Client: The target is a Nudix hydrolase domain-containing protein from the unclassified Microgenomates group.

Target sequence: MQSKKSMPRKIIVGGLGLPINTEGQYLLTRRNAPDLKAWHNKWQVAGGALEFGETPEETTLRELEEELRVKARIIYPLPIVKTSIWYGHETARRFDSQIVLVVYLVDIGNQAVDISYENETNSFGWFTHKQVMRLDTLPLTRDIVAAAETMCSQYGLRRLLE

Starting minibinder: MSKLSKIEEAEEAIKEAMYYAKKLKKNINEEDLEKRRSNIWRLFAALASMNEEERKKIMSSADYKELEKMSKEVRKKKKAKR

Folding the sequences together gives this model.
């Protein structure tokens, strides 16, 4: 049994935006993290860590503009909230992180997504719920999309939107 | 003007969505598609905040059913324009 070493522990709050279109598809991004094997080429919901003084909504909108070059609009006020623990020895990091993700459904209309201005994302795509379930995703990504699918399937909404 | 109740929000969202659906049947365009979509999301937010009885009342209303019919027509017209 390996000798156990204590790592610093952080709680990180993320603001994420999950775009949905009128065809019932969700926009996901693929991480470019070649030095972080656990994360590299995994599909995720776009976003990032809250900065001091931001609300989760502000983080979400800022991160989508920075990463995807889109001006998103939050279309439903209640977020999906998910949490996970990322142990440093499993992710090749020097700390353990408890991740709290605050996820908003967003509308980006017909804006073109542009990932060329940063290197943390190497692909993007629009996927149905079923397609997302077959993607190689970060652990919480499938749960987030499943929750969004449940929300969007309520009250005949998807039929009205399409 | 003061805040609308959740029922009034849903009723107004339905009427606005129908207004834009009617315009879209005449001329498909991105501005009116966005405005209709916005009001459908507004309707969803209102319905999600209601109790079950209130939701049933709204979703069984004549206006809601007409919106469903008009939405099907807009979807067909949108696909024909592709």
């Amino acid at each position: 049994m390996q000798s156990k070493k204590s790592m610093p522990r952080k709680i990180i709050v993320g603001g994420l935006g999950l775009p949905i279109n009128t065809e019932g598809q969700y926009l996901l991004t693929r991480r470019n993290a070649p030095d972080l094997k656990a994360w590299h080429n995994k599909w995720q919901v776009a976003g990032g860590a809250l900065e001091f003084g931001e609300t989760p909504e502000e983080t979400t909108l800022r991160e989508l503009e920075e990463e995807l070059r889109v001006k998103a609009r939050i279309i439903y006020p209640l977020p999906i909230v998910k949490t996970s623990i990322w142990y440093g020895h499993e992710t090749a990091r020097r700390f353990d992180s408890q991740i709290v993700l605050v996820v908003y459904l967003v509308d980006i209309g017909n804006q073109a997504v542009d990932i060329s201005y940063e290197n943390e994302t190497n692909s993007f795509g629009w996927f149905t719920h079923k397609q997302v379930m077959r993607l190689d995703t970060l652990p919480l990504t499938r749960d987030i999309v499943a929750a969004a699918e449940t929300m969007c399937s309520q009250y005949g909404l998807r039929r009205l939107l399409e | 003007m003061s805040k609308l109740s959740k029922i009034e929000e849903a009723e107004e969202a339905i009427k606005e969505a129908m207004y834009y659906a009617k315009k879209l049947k005449k001329n498909i365009n991105e501005e009116d598609l966005e405005k209709r979509r916005s009001n459908i999301w507004r309707l969803f937010a209102a319905l999600a905040s209601m109790n079950e009885e209130e939701r049933k009342k709204i979703m069984s209303s004549a206006d809601y059913k007409e919106l469903e019919k008009m939405s099907k027509e807009v979807r067909k017209k949108k696909k024909a324009k592709r």

Consultant: All structures and binding effects here come from computation rather than measurement.

Client: The first mutant is L47P. In the binder's second helix, L47 rests against the target's Y155. What happens?

Consultant: It ranks far worse than the start, with no reliable bound pose. Proline lacks a backbone NH and probably distorts this helix.

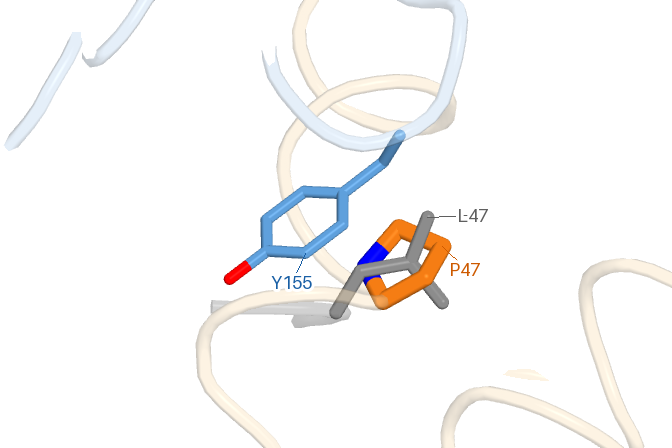
L47P overlaid on the earlier pose near Y155, with the old side chain gray, the new one orange and the target blue. The close-ups each come from a single predicted structure, whose polar contacts are dashed; some don't hold up in repeat predictions, and the text doesn't count them.

Client: In the same helix, R36 hydrogen-bonds to the backbone of target L160 and L161. What about R36F?

Consultant: The ranking hardly moves, so the start remains the running best. F36 makes no lasting target contact, while other contacts shift. The arginine's hydrogen bonds appear dispensable.

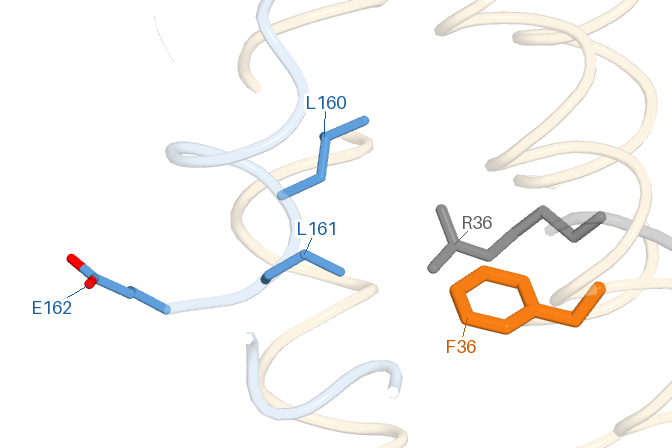
R36F beside target L160, L161 and E162.

Client: And R36E, replacing that same backbone-bonding arginine?

Consultant: This ranks far better and becomes the running best. E36 has no stable target contact either. Binder E30 gains a hydrogen bond to target N110, and binder R37 meets target G109, but both also happen with R36F, so neither explains the gain. The negative charge may help indirectly, perhaps by offsetting the binder's nearby basic residues.

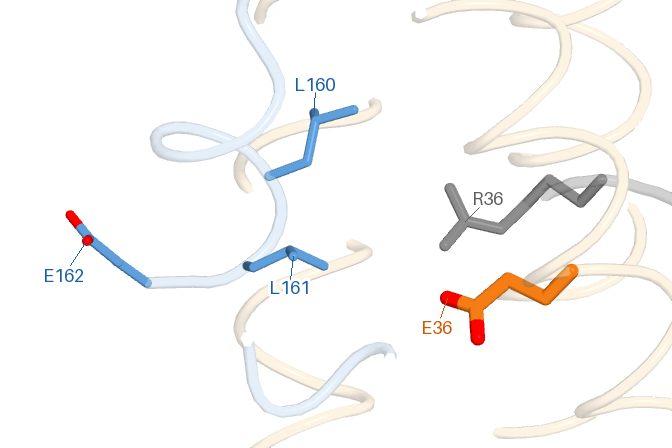
R36E beside target L160, L161 and E162.

Client: With E36 in place, R75 in the binder's fourth helix lies against target T22. How does R75Y do?

Consultant: Far worse, and the complex can no longer be modelled with confidence. A flexible, positive side chain may suit this spot, near the target's acidic E23, better than a rigid ring.

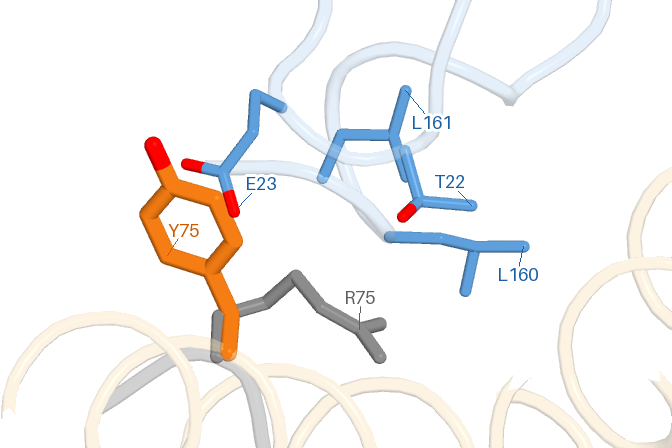
R75Y overlaid on the earlier pose near target T22, E23, L160 and L161.

Client: Next is F44Y, in the second helix. F44 sits among target I75, L105, M151, Y155 and L157.

Consultant: The mutant ranks far worse and yields no convincing pose. Tyrosine adds only a hydroxyl, but this hydrophobic pocket probably offers it neither room nor a hydrogen-bond partner.

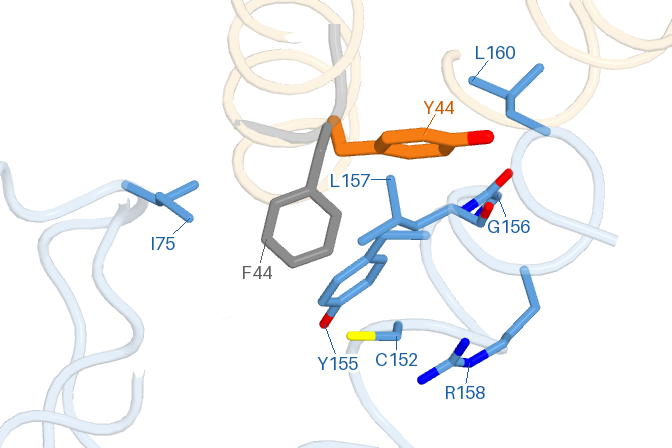
F44Y overlaid on the earlier pose near target I75, C152, Y155 and L157.

Client: Binder E36 has no regular partner on the target. What does E36Y do?

Consultant: It ranks worse. Y36 finds no partner either. Binder R75 moves from target T22 to L160 and L161, and binder M59 and Y64 lose hold of target R159. The effect seems indirect, and fits a preference for negative charge at 36.

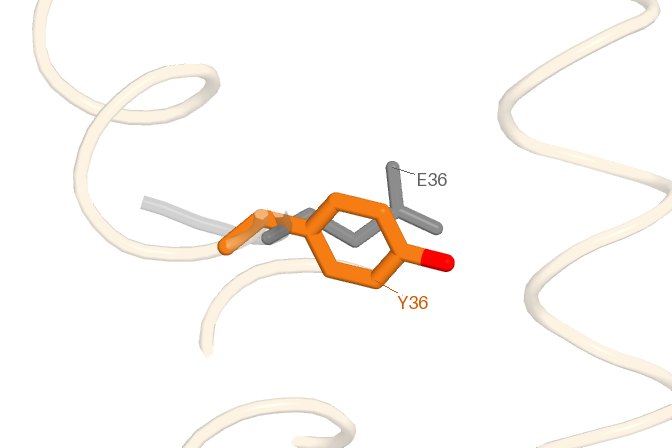
E36Y, with no target residue near enough to draw.

Client: Its neighbor R37 forms a salt bridge with target D107 and touches T22 and G109. How does R37Y fare?

Consultant: It ranks far worse, without a trustworthy placement on the target. Tyrosine can hydrogen-bond, but the missing positive charge is the likely problem.

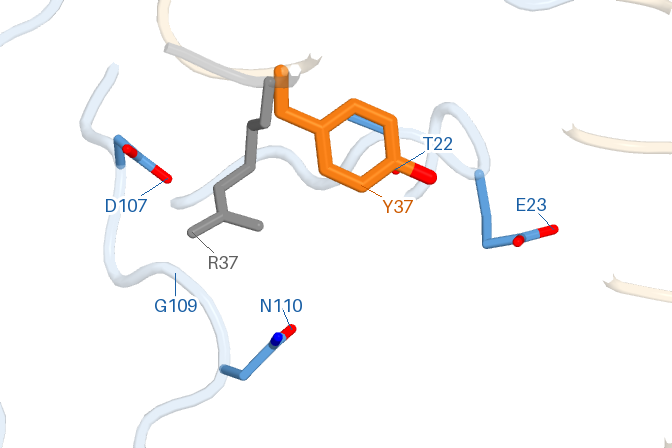
R37Y overlaid on the earlier pose near target T22, D107 and G109.

Client: What if R37L puts leucine at that salt-bridging position?

Consultant: Again the ranking is far worse and the pose uncertain. Leucine suits helices, which suggests the trouble is its lack of anything to offer target D107.

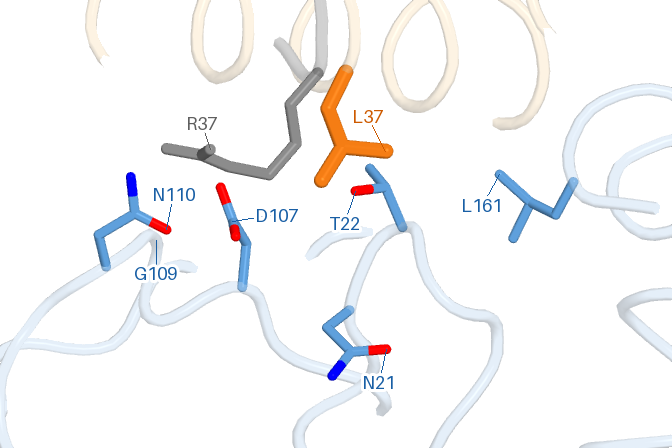
R37L overlaid on the earlier pose near target T22, D107 and G109.

Client: And R37I, in place of the same arginine facing target D107?

Consultant: That also ranks far worse, with no dependable complex. Aromatic and aliphatic replacements fare alike, pointing to a need for arginine's charge and reach.

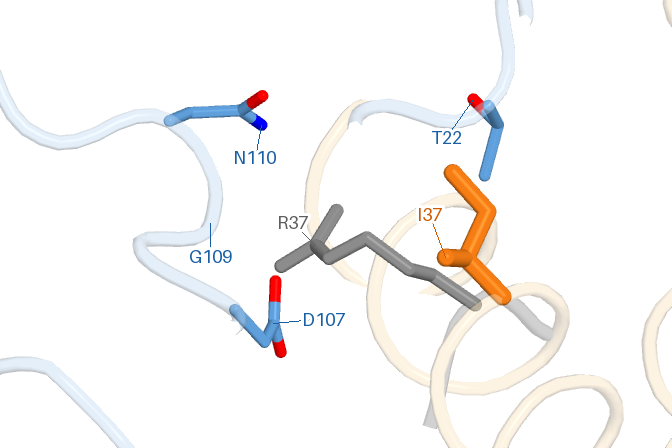
R37I overlaid on the earlier pose near target T22, D107 and G109.

Client: In the binder's third helix, R55 leans on target Y155. What comes of R55S?

Consultant: A far worse ranking, and no clear binding pose emerges. Serine is probably too short to cover the ring, and it is also less favorable in a helix.

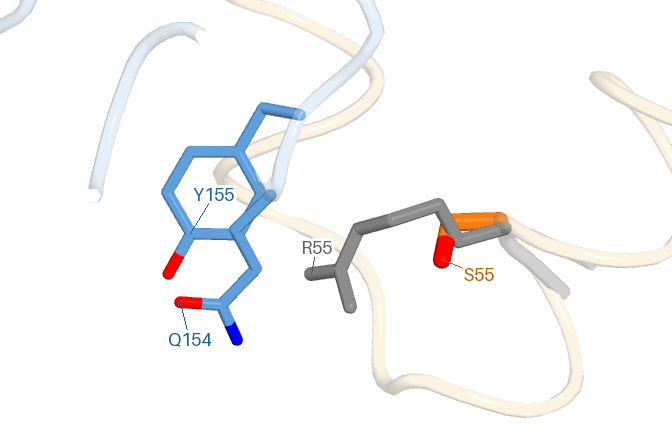
R55S overlaid on the earlier pose near target Q154 and Y155.

Client: Y64, in the binder's fourth helix, hydrogen-bonds to the backbone of target G156 and packs against R159 and L160. What about Y64F?

Consultant: It ranks far better, so the running best now carries R36E and Y64F. F64 keeps the packing without the hydrogen bond. Binder I40 regains target L161, while binder S71 stops packing against target L160. The hydroxyl may have cost more to bury than its bond repaid, or held the ring in a poorer position.

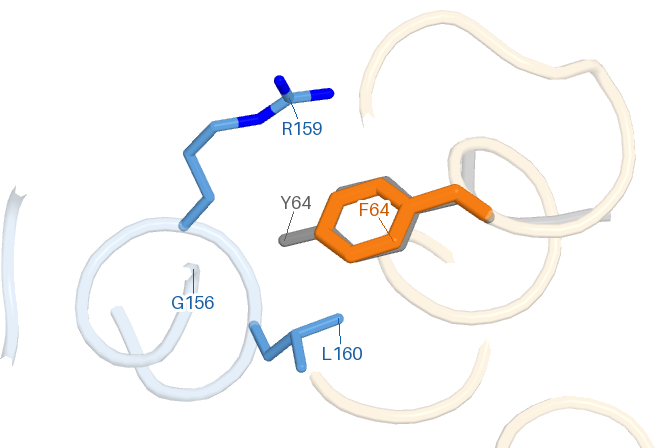
Y64F beside target G156, R159 and L160.

Client: On this new background, how does E36Y do? E36 still makes no lasting target contact.

Consultant: This time it ranks far worse. Y36 also stays clear of the target, yet binder I40 and W41 lose target L161, and binder A48 loses its backbone hydrogen bond to target Y76. Glutamate outranks tyrosine on both backgrounds, though no direct contact shows why.

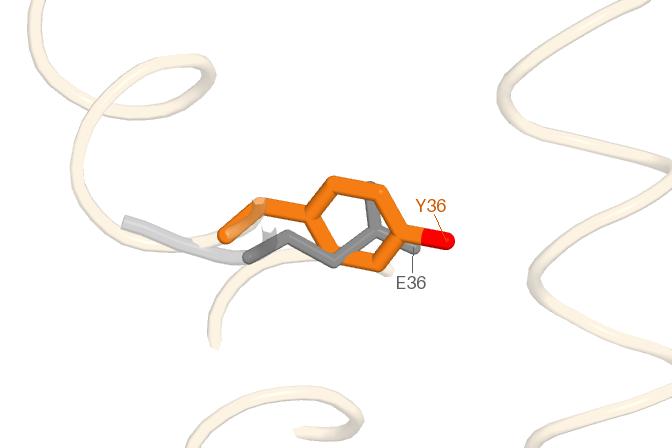
E36Y in the F64 design, with no target residue near enough to draw.

Client: Besides that bond, A48 in the second helix nestles against target Y76 and Y155. What happens with A48I?

Consultant: The mutant ranks worse. I48 touches both tyrosines and binder F44 adds a contact with target C152, but the backbone hydrogen bond disappears. The branched side chain may keep the helix from approaching closely enough.

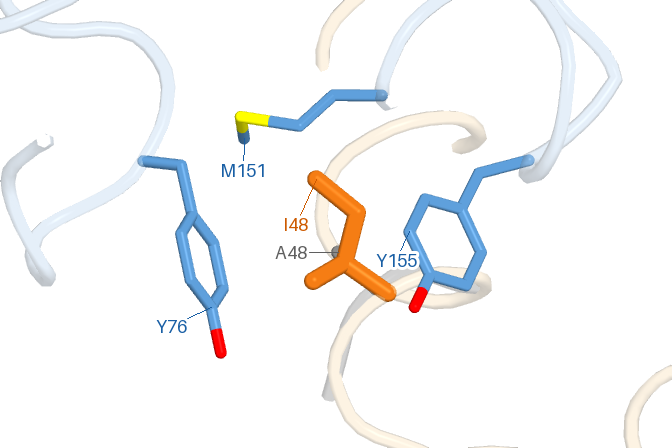
A48I beside target Y76, M151 and Y155.

Client: How about F44Y alongside F64? F44 still occupies the pocket of target I75, L105, M151, Y155 and L157.

Consultant: It ranks far worse here too, and the pose is again unresolved. The repeat supports the idea that this pocket does not tolerate the hydroxyl.

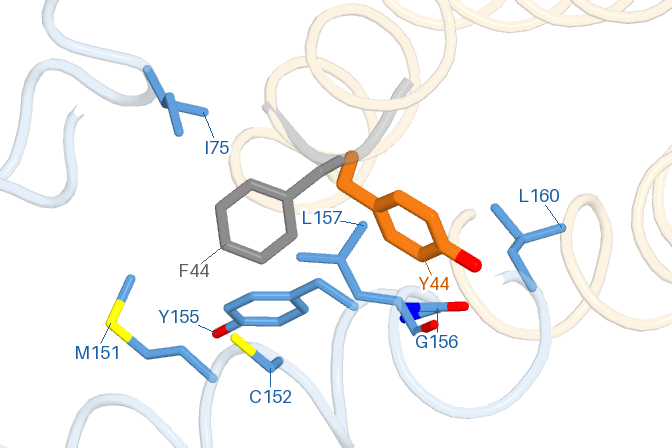
F44Y in the F64 design, overlaid on the earlier pose near target I75, M151, Y155 and L157.

Client: K78, in the binder's fourth helix, forms a salt bridge with target E23. What does K78D give?

Consultant: It ranks far worse. D78 holds no target contact, and although binder K79 now touches E23, binder I40 loses target L161 and binder W41 loses target T22. Trading attraction for likely repulsion probably unsettles this edge of the interface.

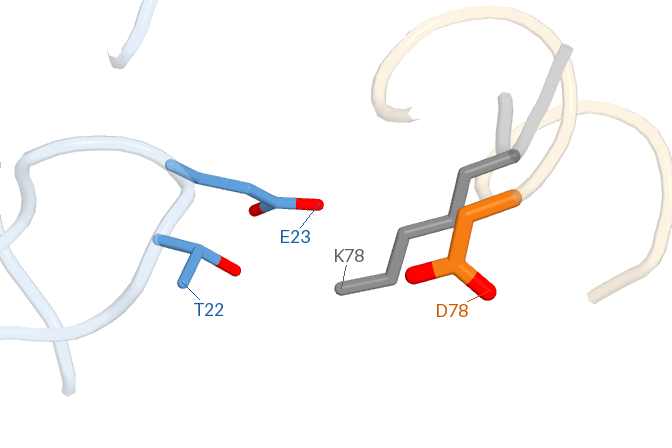
K78D beside target T22 and E23.

Client: Which design is best overall?

Consultant: The one with R36E and Y64F. It ranks far better than the start, and its interface is predicted with confidence.

Final sequence: MSKLSKIEEAEEAIKEAMYYAKKLKKNINEEDLEKERSNIWRLFAALASMNEEERKKIMSSADFKELEKMSKEVRKKKKAKR

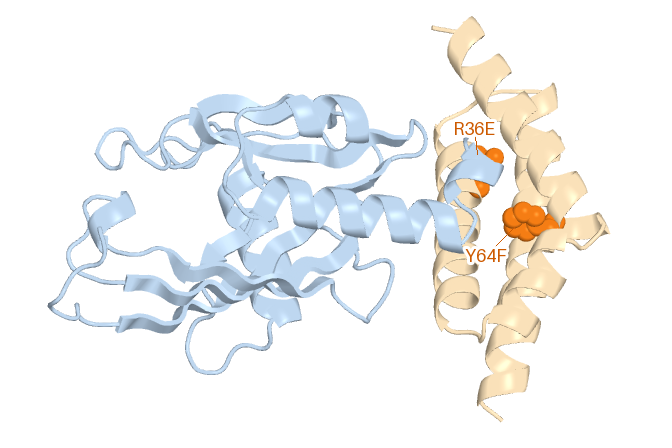
The whole final complex, with the target pale blue, the binder pale orange and the substituted side chains E36 and F64 as orange spheres.

Client: What does this target want from a binder?

Consultant: The predictions favor a hydrophobic core with positive charges along its edge. Binder F44 fills the pocket around target I75, M151 and L157, and binder F64 lies against target R159 and L160. Both do better as phenylalanine than as tyrosine. Binder W41 also packs widely, though no substitution tests it.

Around target Y76 and Y155, the models prefer a small residue at binder 48, a long one at 55 and an unbroken helix through L47. At the edge, they favor binder R37 opposite target D107, K78 opposite target E23, and R75 beside target T22. Glutamate is the best residue tried at binder 36, even without a steady contact.

They disfavor hydroxyls on the rings at 44 and 64, proline at 47, added bulk at 48, and replacing the binder's contacting R37, R55, R75 or K78 with the neutral or acidic residues tried.